# Nanobody variants against an archaeal ArnR1-like domain

The target is an archaeal ArnR1-like winged helix-turn-helix domain-containing protein, possibly just one domain of it.

Target sequence: MSLEFLTRSDVREILFELMWGDRFVRDLKTKTSSDDEFIEIKKRLLEDELVYDLRGDNNSPYLSLTDKGVAIVNRLYEVERILEGEDIDAD

Starting binder, a 117-residue nanobody: EVQLVESGGGLVQPGRSLTLSCAASGFTLNNEFQGWYRQAPGKQRELVAAILGTLIRYADSVKGRFTISRDNAKNSIYLQMNSLRPEDTALYYCAALDASSDFKLYWGQGTQVTVSS

Predicted complex (target, then binder):
């Protein structure tokens, strides 16, 4: 449980991507600088109970947000809005 | 006894519009996350429009065509879907996060939208 962890841009990009739908691990790895870094991020997301680690077709791993994960992402969007000041409805 | 009830689905021609409604009971929508999801046959469920506290966000595939809104007096959210395409054919679900129930995410049963000529 680290607030510093949630401020990392790669972590936020992964969480924001998962808000839009479940994602295969192979598609999320492109958000990080290396496979080792992704493995560390996934481990921490699982430890904090923000994601489920699931299997899809062909035993392909994918991540899905938990209810807690949705709540955290909602707060991250709100923090982002506050930090940017006023008009963040552009995207 | 929390309940989300969708309505407004149907069969429409490409280029037409529909408005989906989602009425909530058992809790107040003015709290956390509300969203519209859709699921087409053989595909995973996807979020298409969301109210995230004070922010509104859309999936790239629906930007400029879909509009989410909330009416606090009716404890309801809406999805205005314009310029509908066959690719928008799906079962549409509303979902809402209830902070008072330990951040439980509640789901409606869904309403079918079919876009076909």
């Amino acid at each position: 449980m680290s607030l510093e962890f949630l401020t990392r841009s790669d972590v936020r990009e992964i969480l924001f991507e998962l808000m839009w739908g479940d994602r295969f691990v192979r598609d999320l790895k492109t958000k990080t600088s290396s496979d080792d870094e992704f493995i560390e991020i996934k481990k921490r997301l699982l430890e904090d109970e923000l994601v489920y680690d699931l299997r899809g077709d062909n035993n392909s791993p994918y991540l899905s947000l938990t209810d807690k994960g949705v709540a955290i992402v909602n707060r991250l969007y709100e923090v982002e809005r506050i930090l940017e000041g006023e008009d963040i409805d552009a995207d | 006894e929390v309940q989300l009830v969708e309505s407004g689905g149907g069969l429409v021609q490409p280029g037409r519009s529909l408005t989906l409604s989602c009425a909530a009971s058992g809790f107040t929508l003015n709290n956390e996350f509300q969203g519209w999801y859709r699921q087409a046959p053989g595909k995973q469920r996807e979020l298409v429009a969301a109210i995230l506290g004070t922010l509104i966000r859309y999936a790239d595939s629906v930007k400029g065509r879909f509009t989410i809104s909330r009416d606090n007096a009716k404890n309801s959210i809406y999805l205005q879907m314009n310029s509908l395409r066959p690719e928008d054919t799906a079962l549409y679900y509303c979902a809402a996060l209830d902070a008072s129930s330990d951040f439980k995410l509640y789901w409606g049963q869904g309403t079918q939208v079919t876009v076909s000529s």

The target's site is mostly helical. One part runs from Asp67 to Arg81 and mixes charged, polar and hydrophobic side chains. The other is the Met19/Trp20 patch with its neighboring loop. Numbering is sequential along each chain, with no antibody scheme.

All structures here are computed models, and the outcomes are predictions drawn from them rather than measurements. Each mutant is built on and ranked against the reference, meaning the best design so far.

## 1. T54S+R57L

Judged against the starting reference, this mutant's predicted hold is about the same. In CDR2, Thr54 hydrogen-bonds to target Glu78 and Arg81, while Ser54 engages Asp89 instead. Leu57 keeps Arg57's contact with target Trp20 and adds Met19 and Tyr77. Gains and losses may cancel, and the reference stays.

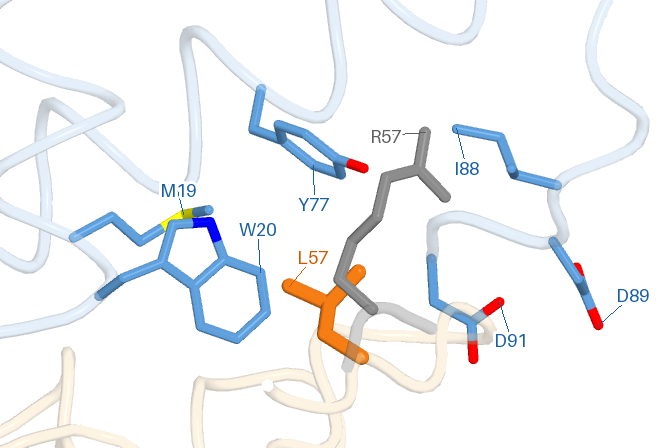
R57L near target Met19, Trp20 and Tyr77, with the old side chain gray, the new one orange and target residues blue. Here and below, any dashes link polar atoms that lie close in one sampled model; a bond that most other predictions lack is treated as absent in the text.

## 2. L52F+L97S+L105F

Predicted binding is far worse than the reference's. Leu52 in CDR2 rests on target Asn74 and Tyr77, while CDR3's Leu97 and Leu105 meet Ala71 and Asp67, respectively. The mutant has no reliable pose, so crowding by the rings and lost packing at serine are only possibilities.

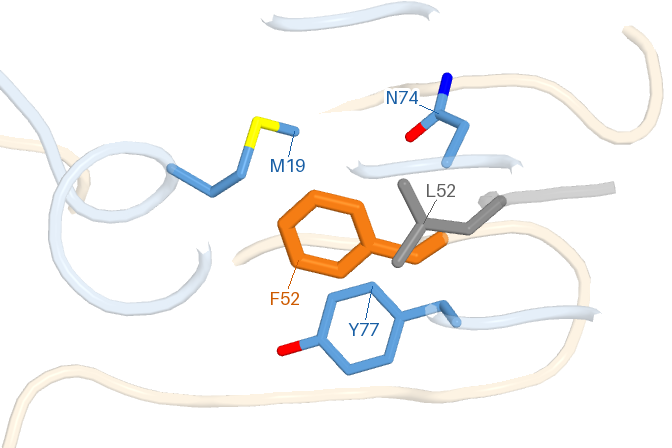
L52F beside target Met19, Asn74 and Tyr77.

## 3. E32D+F103R+L105T

Given these substitutions, predicted binding drops. Glu32 in CDR1 forms a salt bridge with target Arg75, and Phe103 in CDR3 lies against Ala71 and Arg75. The new placement is uncertain, but aspartate has less reach, arginine could repel Arg75, and threonine offers Asp67 less surface.

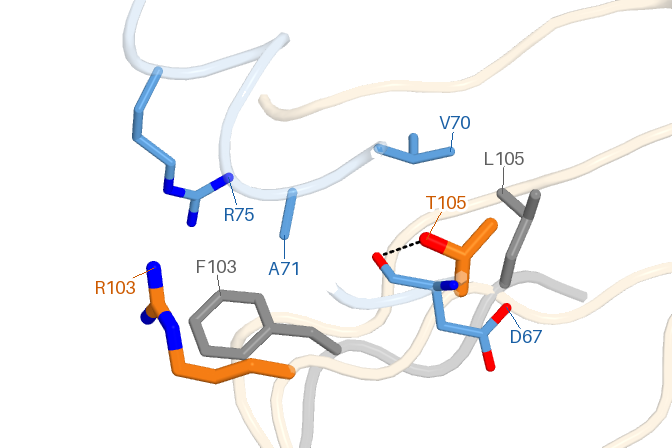
F103R+L105T near target Asp67, Val70, Ala71 and Arg75.

## 4. I51Q+R57W+F103N

The computed call is that binding is sharply down. Binder Ile51 makes no steady target contact, so glutamine might instead disturb CDR2's fold. Tryptophan adds bulk beside target Trp20, and asparagine removes the ring covering Ala71. No dependable pose supports choosing among these explanations.

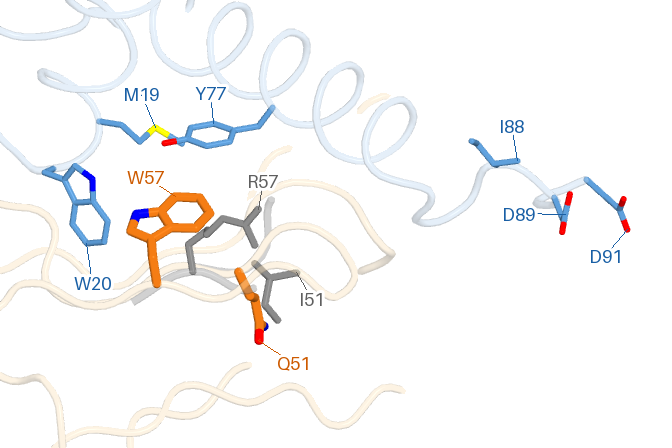
R57W+I51Q with target Met19, Trp20 and Tyr77.

## 5. T54S+F103R

This pair is predicted to destabilize the complex, and its geometry is unresolved. T54S was tolerated alongside R57L, so suspicion leans toward binder Arg103, which puts a positive charge where a ring touched target Arg75.

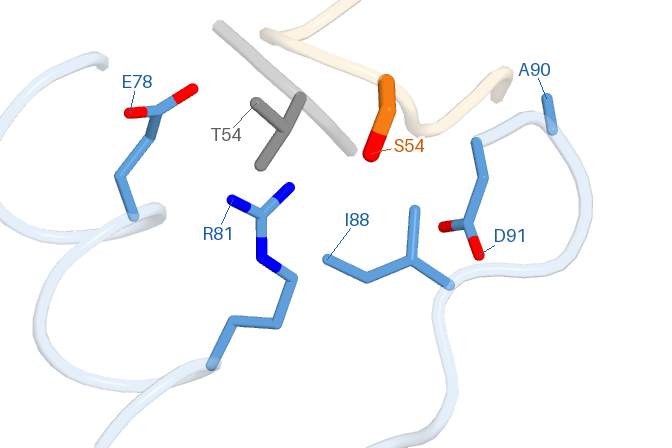
T54S near target Glu78, Arg81 and Ile88.

## 6. L52Y+T54S+F103R

This mutant gives a predicted affinity loss. It repeats the previous pair and adds a larger side chain where binder Leu52 meets target Asn74 and Tyr77. Tyrosine does not rescue the combination, and the new contacts remain unclear.

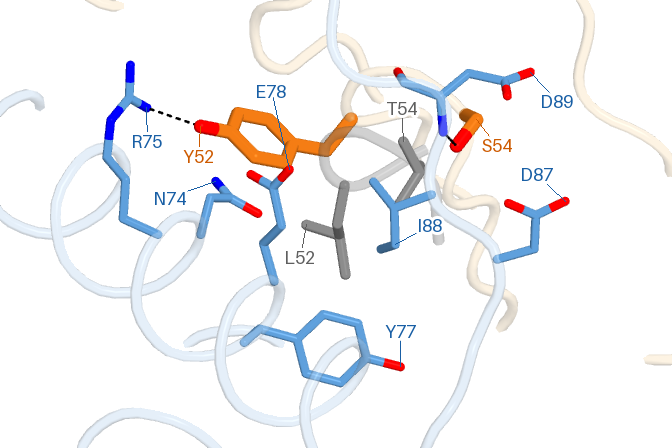
L52Y+T54S with target Asn74, Tyr77 and Glu78.

## 7. F33V+L97F+L105I

The modelled hold is much looser than the reference's, with no trustworthy pose. CDR1's Phe33 spans target Met19 and Val70, which valine is probably too small to do. Phenylalanine may crowd target Ala71, and isoleucine branches closer to the backbone that hydrogen-bonds to Asp67.

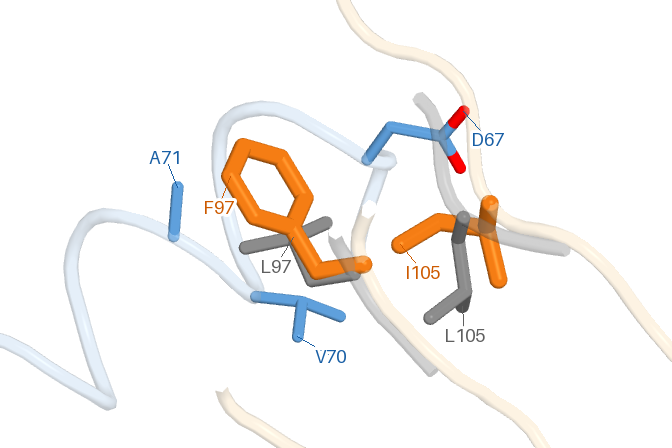
L105I+L97F laid onto the earlier pose, near target Asp67, Val70 and Ala71.

## 8. E32L+T54N

Expected binding is far poorer than the reference's. Leucine cannot reproduce binder Glu32's salt bridge to target Arg75, and asparagine may not match Thr54's hydrogen-bond geometry at Arg81. This is chemical inference, since the mutant cannot be placed reliably.

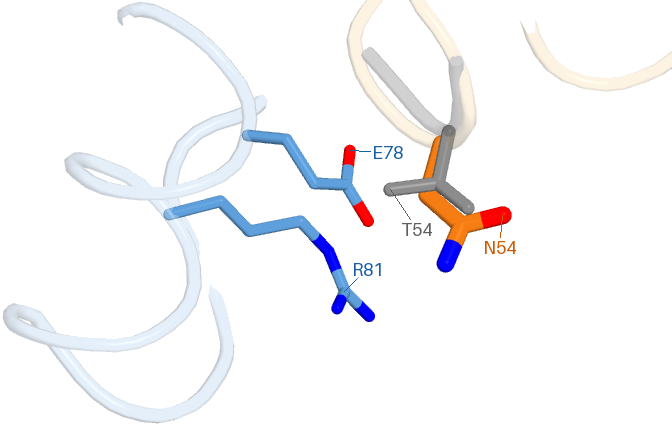
T54N laid onto the earlier pose, beside target Glu78 and Arg81.

## 9. E32T+L52Y+G53Q

With these substitutions, computed binding falls. Threonine removes the charge facing target Arg75. Binder Leu52 and Gly53 both meet target Asn74, the glycine through a backbone hydrogen bond, so enlarging them could distort CDR2. The model is too uncertain to confirm that.

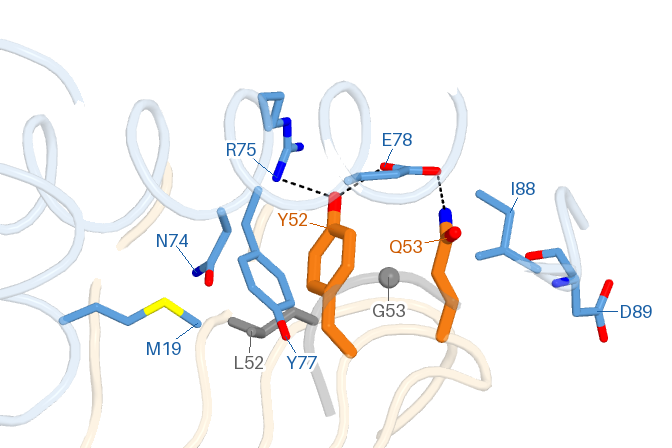
L52Y+G53Q near target Asn74, Tyr77 and Glu78.

## 10. I56T+Y58E+L105N

Here the prediction is that binding is up. In CDR2, position 56 has no steady target contact and position 58 only grazes Trp20, before and after. Asn105 preserves leucine's packing and backbone hydrogen bond with target Asp67.

Elsewhere, binder Arg57 gains contact with Met19 and a hydrogen bond to Asn74, while Leu52 trades Tyr77 for Glu78. The substituted residues' own contacts don't explain the gain, which may come from CDR2 settling differently. This mutant becomes the reference.

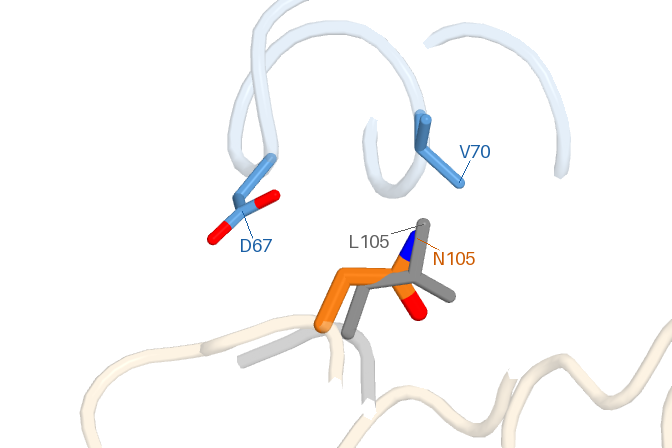
L105N beside target Asp67 and Val70.

## 11. F103Y+N105L

The pair is predicted to stabilize the complex greatly. Binder Tyr103 covers target Ala71 as phenylalanine did, and the restored Leu105 keeps the Asp67 contacts. Binder Phe33 and Leu52 gain packing against Met19, and Leu52 returns from Glu78 to Tyr77. Meanwhile, Leu55 leaves Tyr77 and Arg57 leaves Met19.

Better burial of the target's hydrophobic Met19 may contribute, but neither substitution can be credited alone. This is the new reference, carrying I56T+Y58E+F103Y relative to the start.

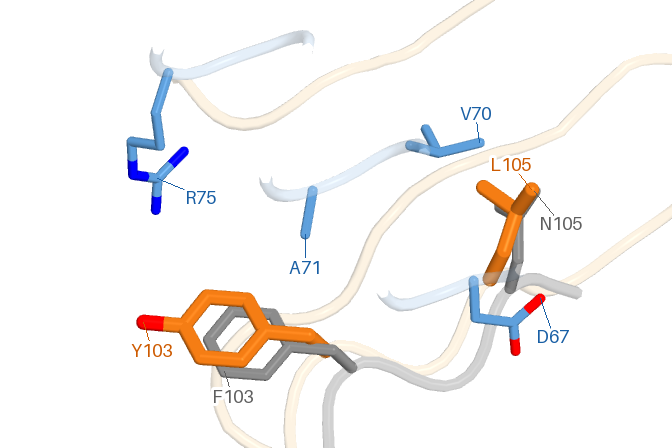
F103Y+N105L with target Asp67, Val70, Ala71 and Arg75.

## 12. K104Y+L105K

This mutant shows a large predicted affinity loss. In CDR3, Lys104 only brushes target Asp67, while Leu105 lies against it. Moving the positive charge to 105 might look attractive, but lysine may fit poorly or be costly to desolvate. No credible pose shows a salt bridge.

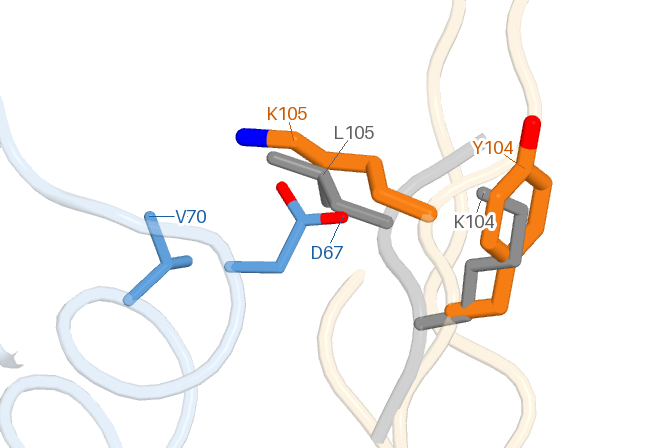
L105K+K104Y near target Asp67 and Val70.

## 13. E32T+F33L+E58D

Against the reference, the predicted hold is far looser, and the pose is doubtful. The binder loses its charged partner for target Arg75 and the ring spanning Met19, Val70 and Asn74. Those CDR1 changes seem likelier causes than shortening Glu58, which hardly reaches Trp20.

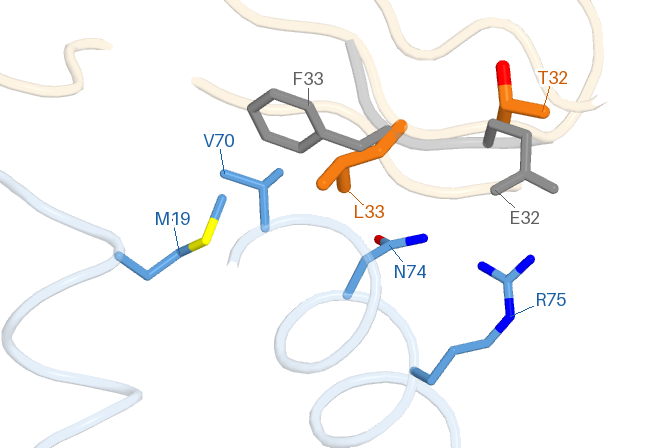
F33L+E32T laid onto the earlier pose, near target Met19, Val70, Asn74 and Arg75.

## 14. L55F+L105H

Modelled binding is worse than the reference's. Binder Phe55 retains leucine's contact with target Arg81, and His105 adds a hydrogen bond to Asp67 plus packing against Val70 and Ala71. However, the pose shifts: binder Phe33 and Leu52 leave Met19, and Leu52 also leaves Tyr77. The local gains apparently fail to repay that lost hydrophobic packing.

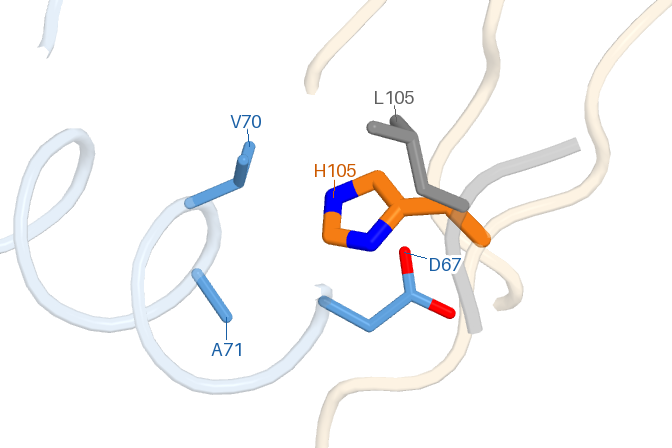
L105H beside target Asp67, Val70 and Ala71.

## 15. E32W+K104R

Given this pair, predicted binding drops steeply. Binder Trp32 lies against target Arg75 but cannot supply the salt bridge, and Arg104, like lysine, scarcely meets Asp67. Binder Phe33 and Leu52 again lose Met19, so the cost may involve both charge pairing and packing.

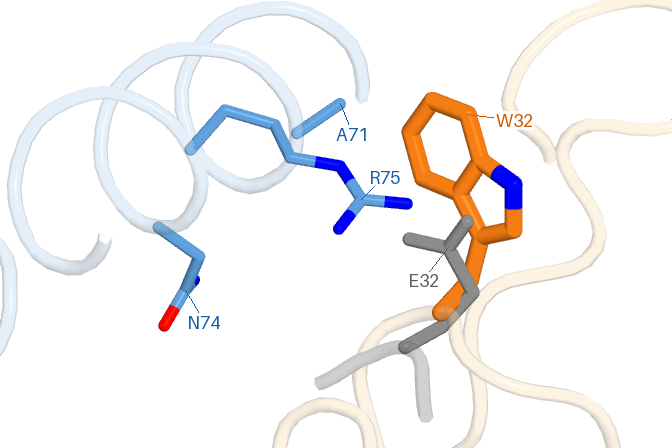
E32W near target Ala71, Asn74 and Arg75.

## 16. F33P+T54S+L55Y

The computed call is that binding is far down. Binder Pro33 keeps target Asn74 but gives up Met19 and Val70. Ser54 and Tyr55 make no steady contacts where their predecessors engaged Arg81, and Gly53 loses its hydrogen bond to Asn74. Both CDR1 and CDR2 appear to loosen.

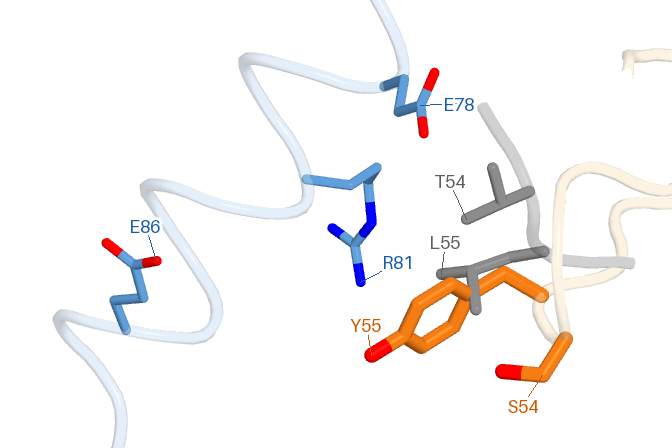
L55Y+T54S with target Glu78, Arg81 and Glu86.

## 17. F33H+L52Y+L55W

These substitutions strongly destabilize the modelled complex. Binder His33 adds a hydrogen bond to target Asn74, and Trp55 reaches beyond Arg81 to Glu86 and Ile88. Yet neither His33 nor Tyr52 holds Met19, Tyr52 swaps Tyr77 for Glu78, and Gly53 loses its backbone hydrogen bonds. Contacts at the rim seem poor compensation for central ones.

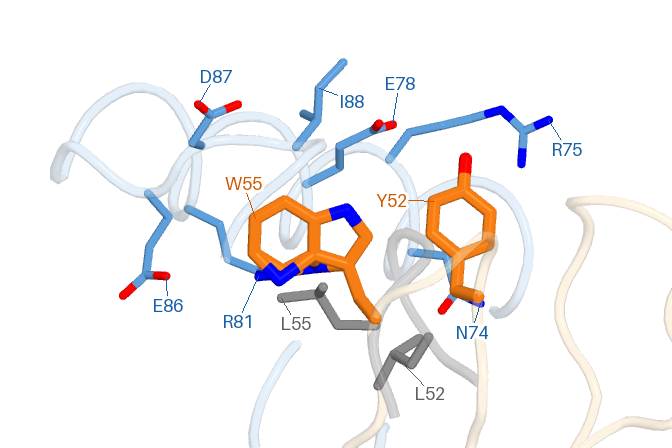
L52Y+L55W near target Asn74, Glu78 and Arg81, with the old binder laid onto the new pose.

## 18. L52W+L97W

The result is a large loss of predicted affinity. Binder Trp52 keeps leucine's partners and adds Glu78 and a hydrogen bond to Asn74, while Trp97 stays on Ala71. However, binder Phe33 loses Met19 and Val70, Gly53 loses Asn74, and Arg57 approaches the target's like-charged Arg81. The added bulk plausibly displaces its neighbors.

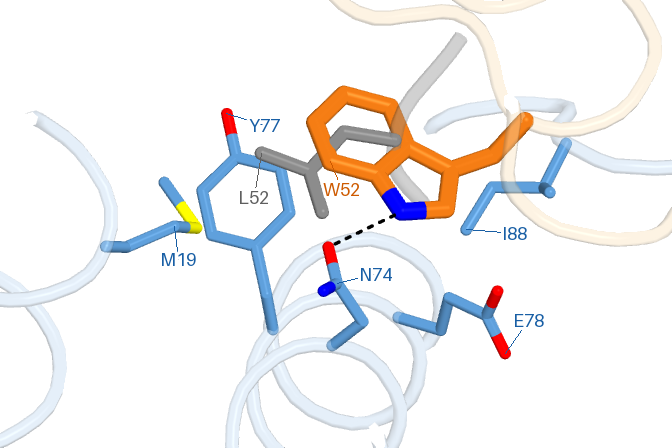
L52W near target Met19, Asn74, Tyr77 and Glu78, with the old binder laid onto the new pose.

## 19. L52Y+R57L

The expected hold is much looser than the reference's. Binder Leu52 normally touches target Met19, Asn74 and Tyr77, and Arg57 touches Trp20 and Tyr77. The mutant's contacts cannot be assigned. Tyrosine is the likelier problem, since R57L was tolerated in mutant 1, though in a different background.

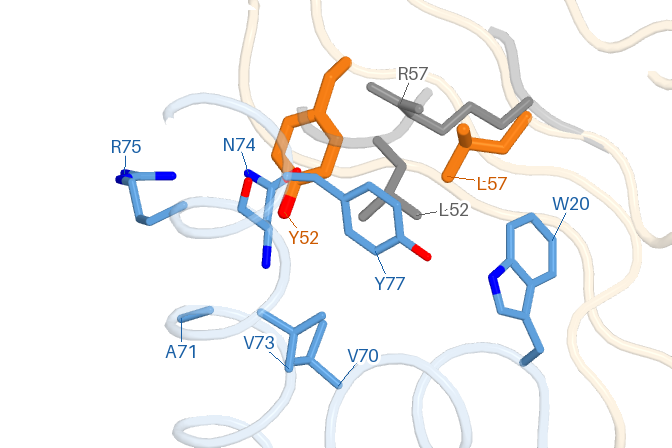
L52Y+R57L laid onto the earlier pose, near target Trp20, Asn74 and Tyr77.

## What this target wants

The top-ranked design is mutant 11, carrying I56T+Y58E+F103Y. It is predicted to bind far better than the start, with a confidently modelled interface.

Final sequence: EVQLVESGGGLVQPGRSLTLSCAASGFTLNNEFQGWYRQAPGKQRELVAAILGTLTREADSVKGRFTISRDNAKNSIYLQMNSLRPEDTALYYCAALDASSDYKLYWGQGTQVTVSS

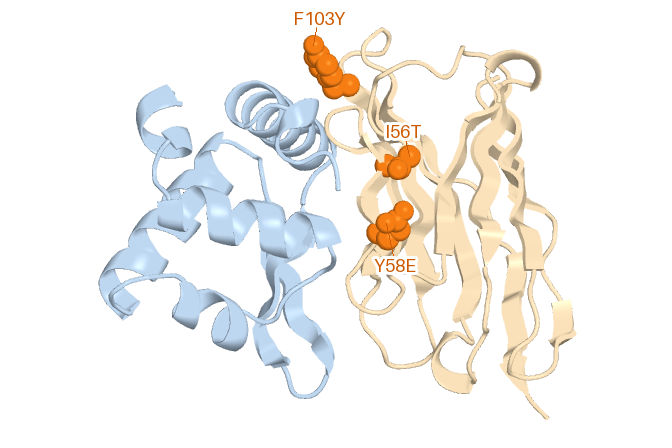
The final complex, with the target pale blue, the binder pale orange and side chains that differ from the start as orange spheres.

Every mutant changes several positions, so individual preferences are inferences. At the center, the predictions favor an aromatic Phe33 and a compact, aliphatic Leu52 sharing target Met19. Binder Leu47, Arg57 and Ala59 cover the neighboring Trp20.

Along the target helix, they favor a long acidic side chain, Glu32, opposite Arg75. In CDR2, Gly53 supplies backbone hydrogen bonds to Asn74 and Arg81, while Thr54 and Leu55 also engage Arg81. In CDR3, Leu97 and an aromatic residue at 103 cover Ala71, and position 105 bonds to Asp67 through its backbone. Leucine fills that position in the best design, though asparagine also appears in an improved mutant. Polar Thr56 and Glu58 accompany the gains despite little direct contact.

The predictions argue against replacing binder Glu32 or Phe33, putting aromatics at 52, 55 or 97, and removing the ring at 103. Above all, they disfavor new contacts that come at the expense of packing around target Met19.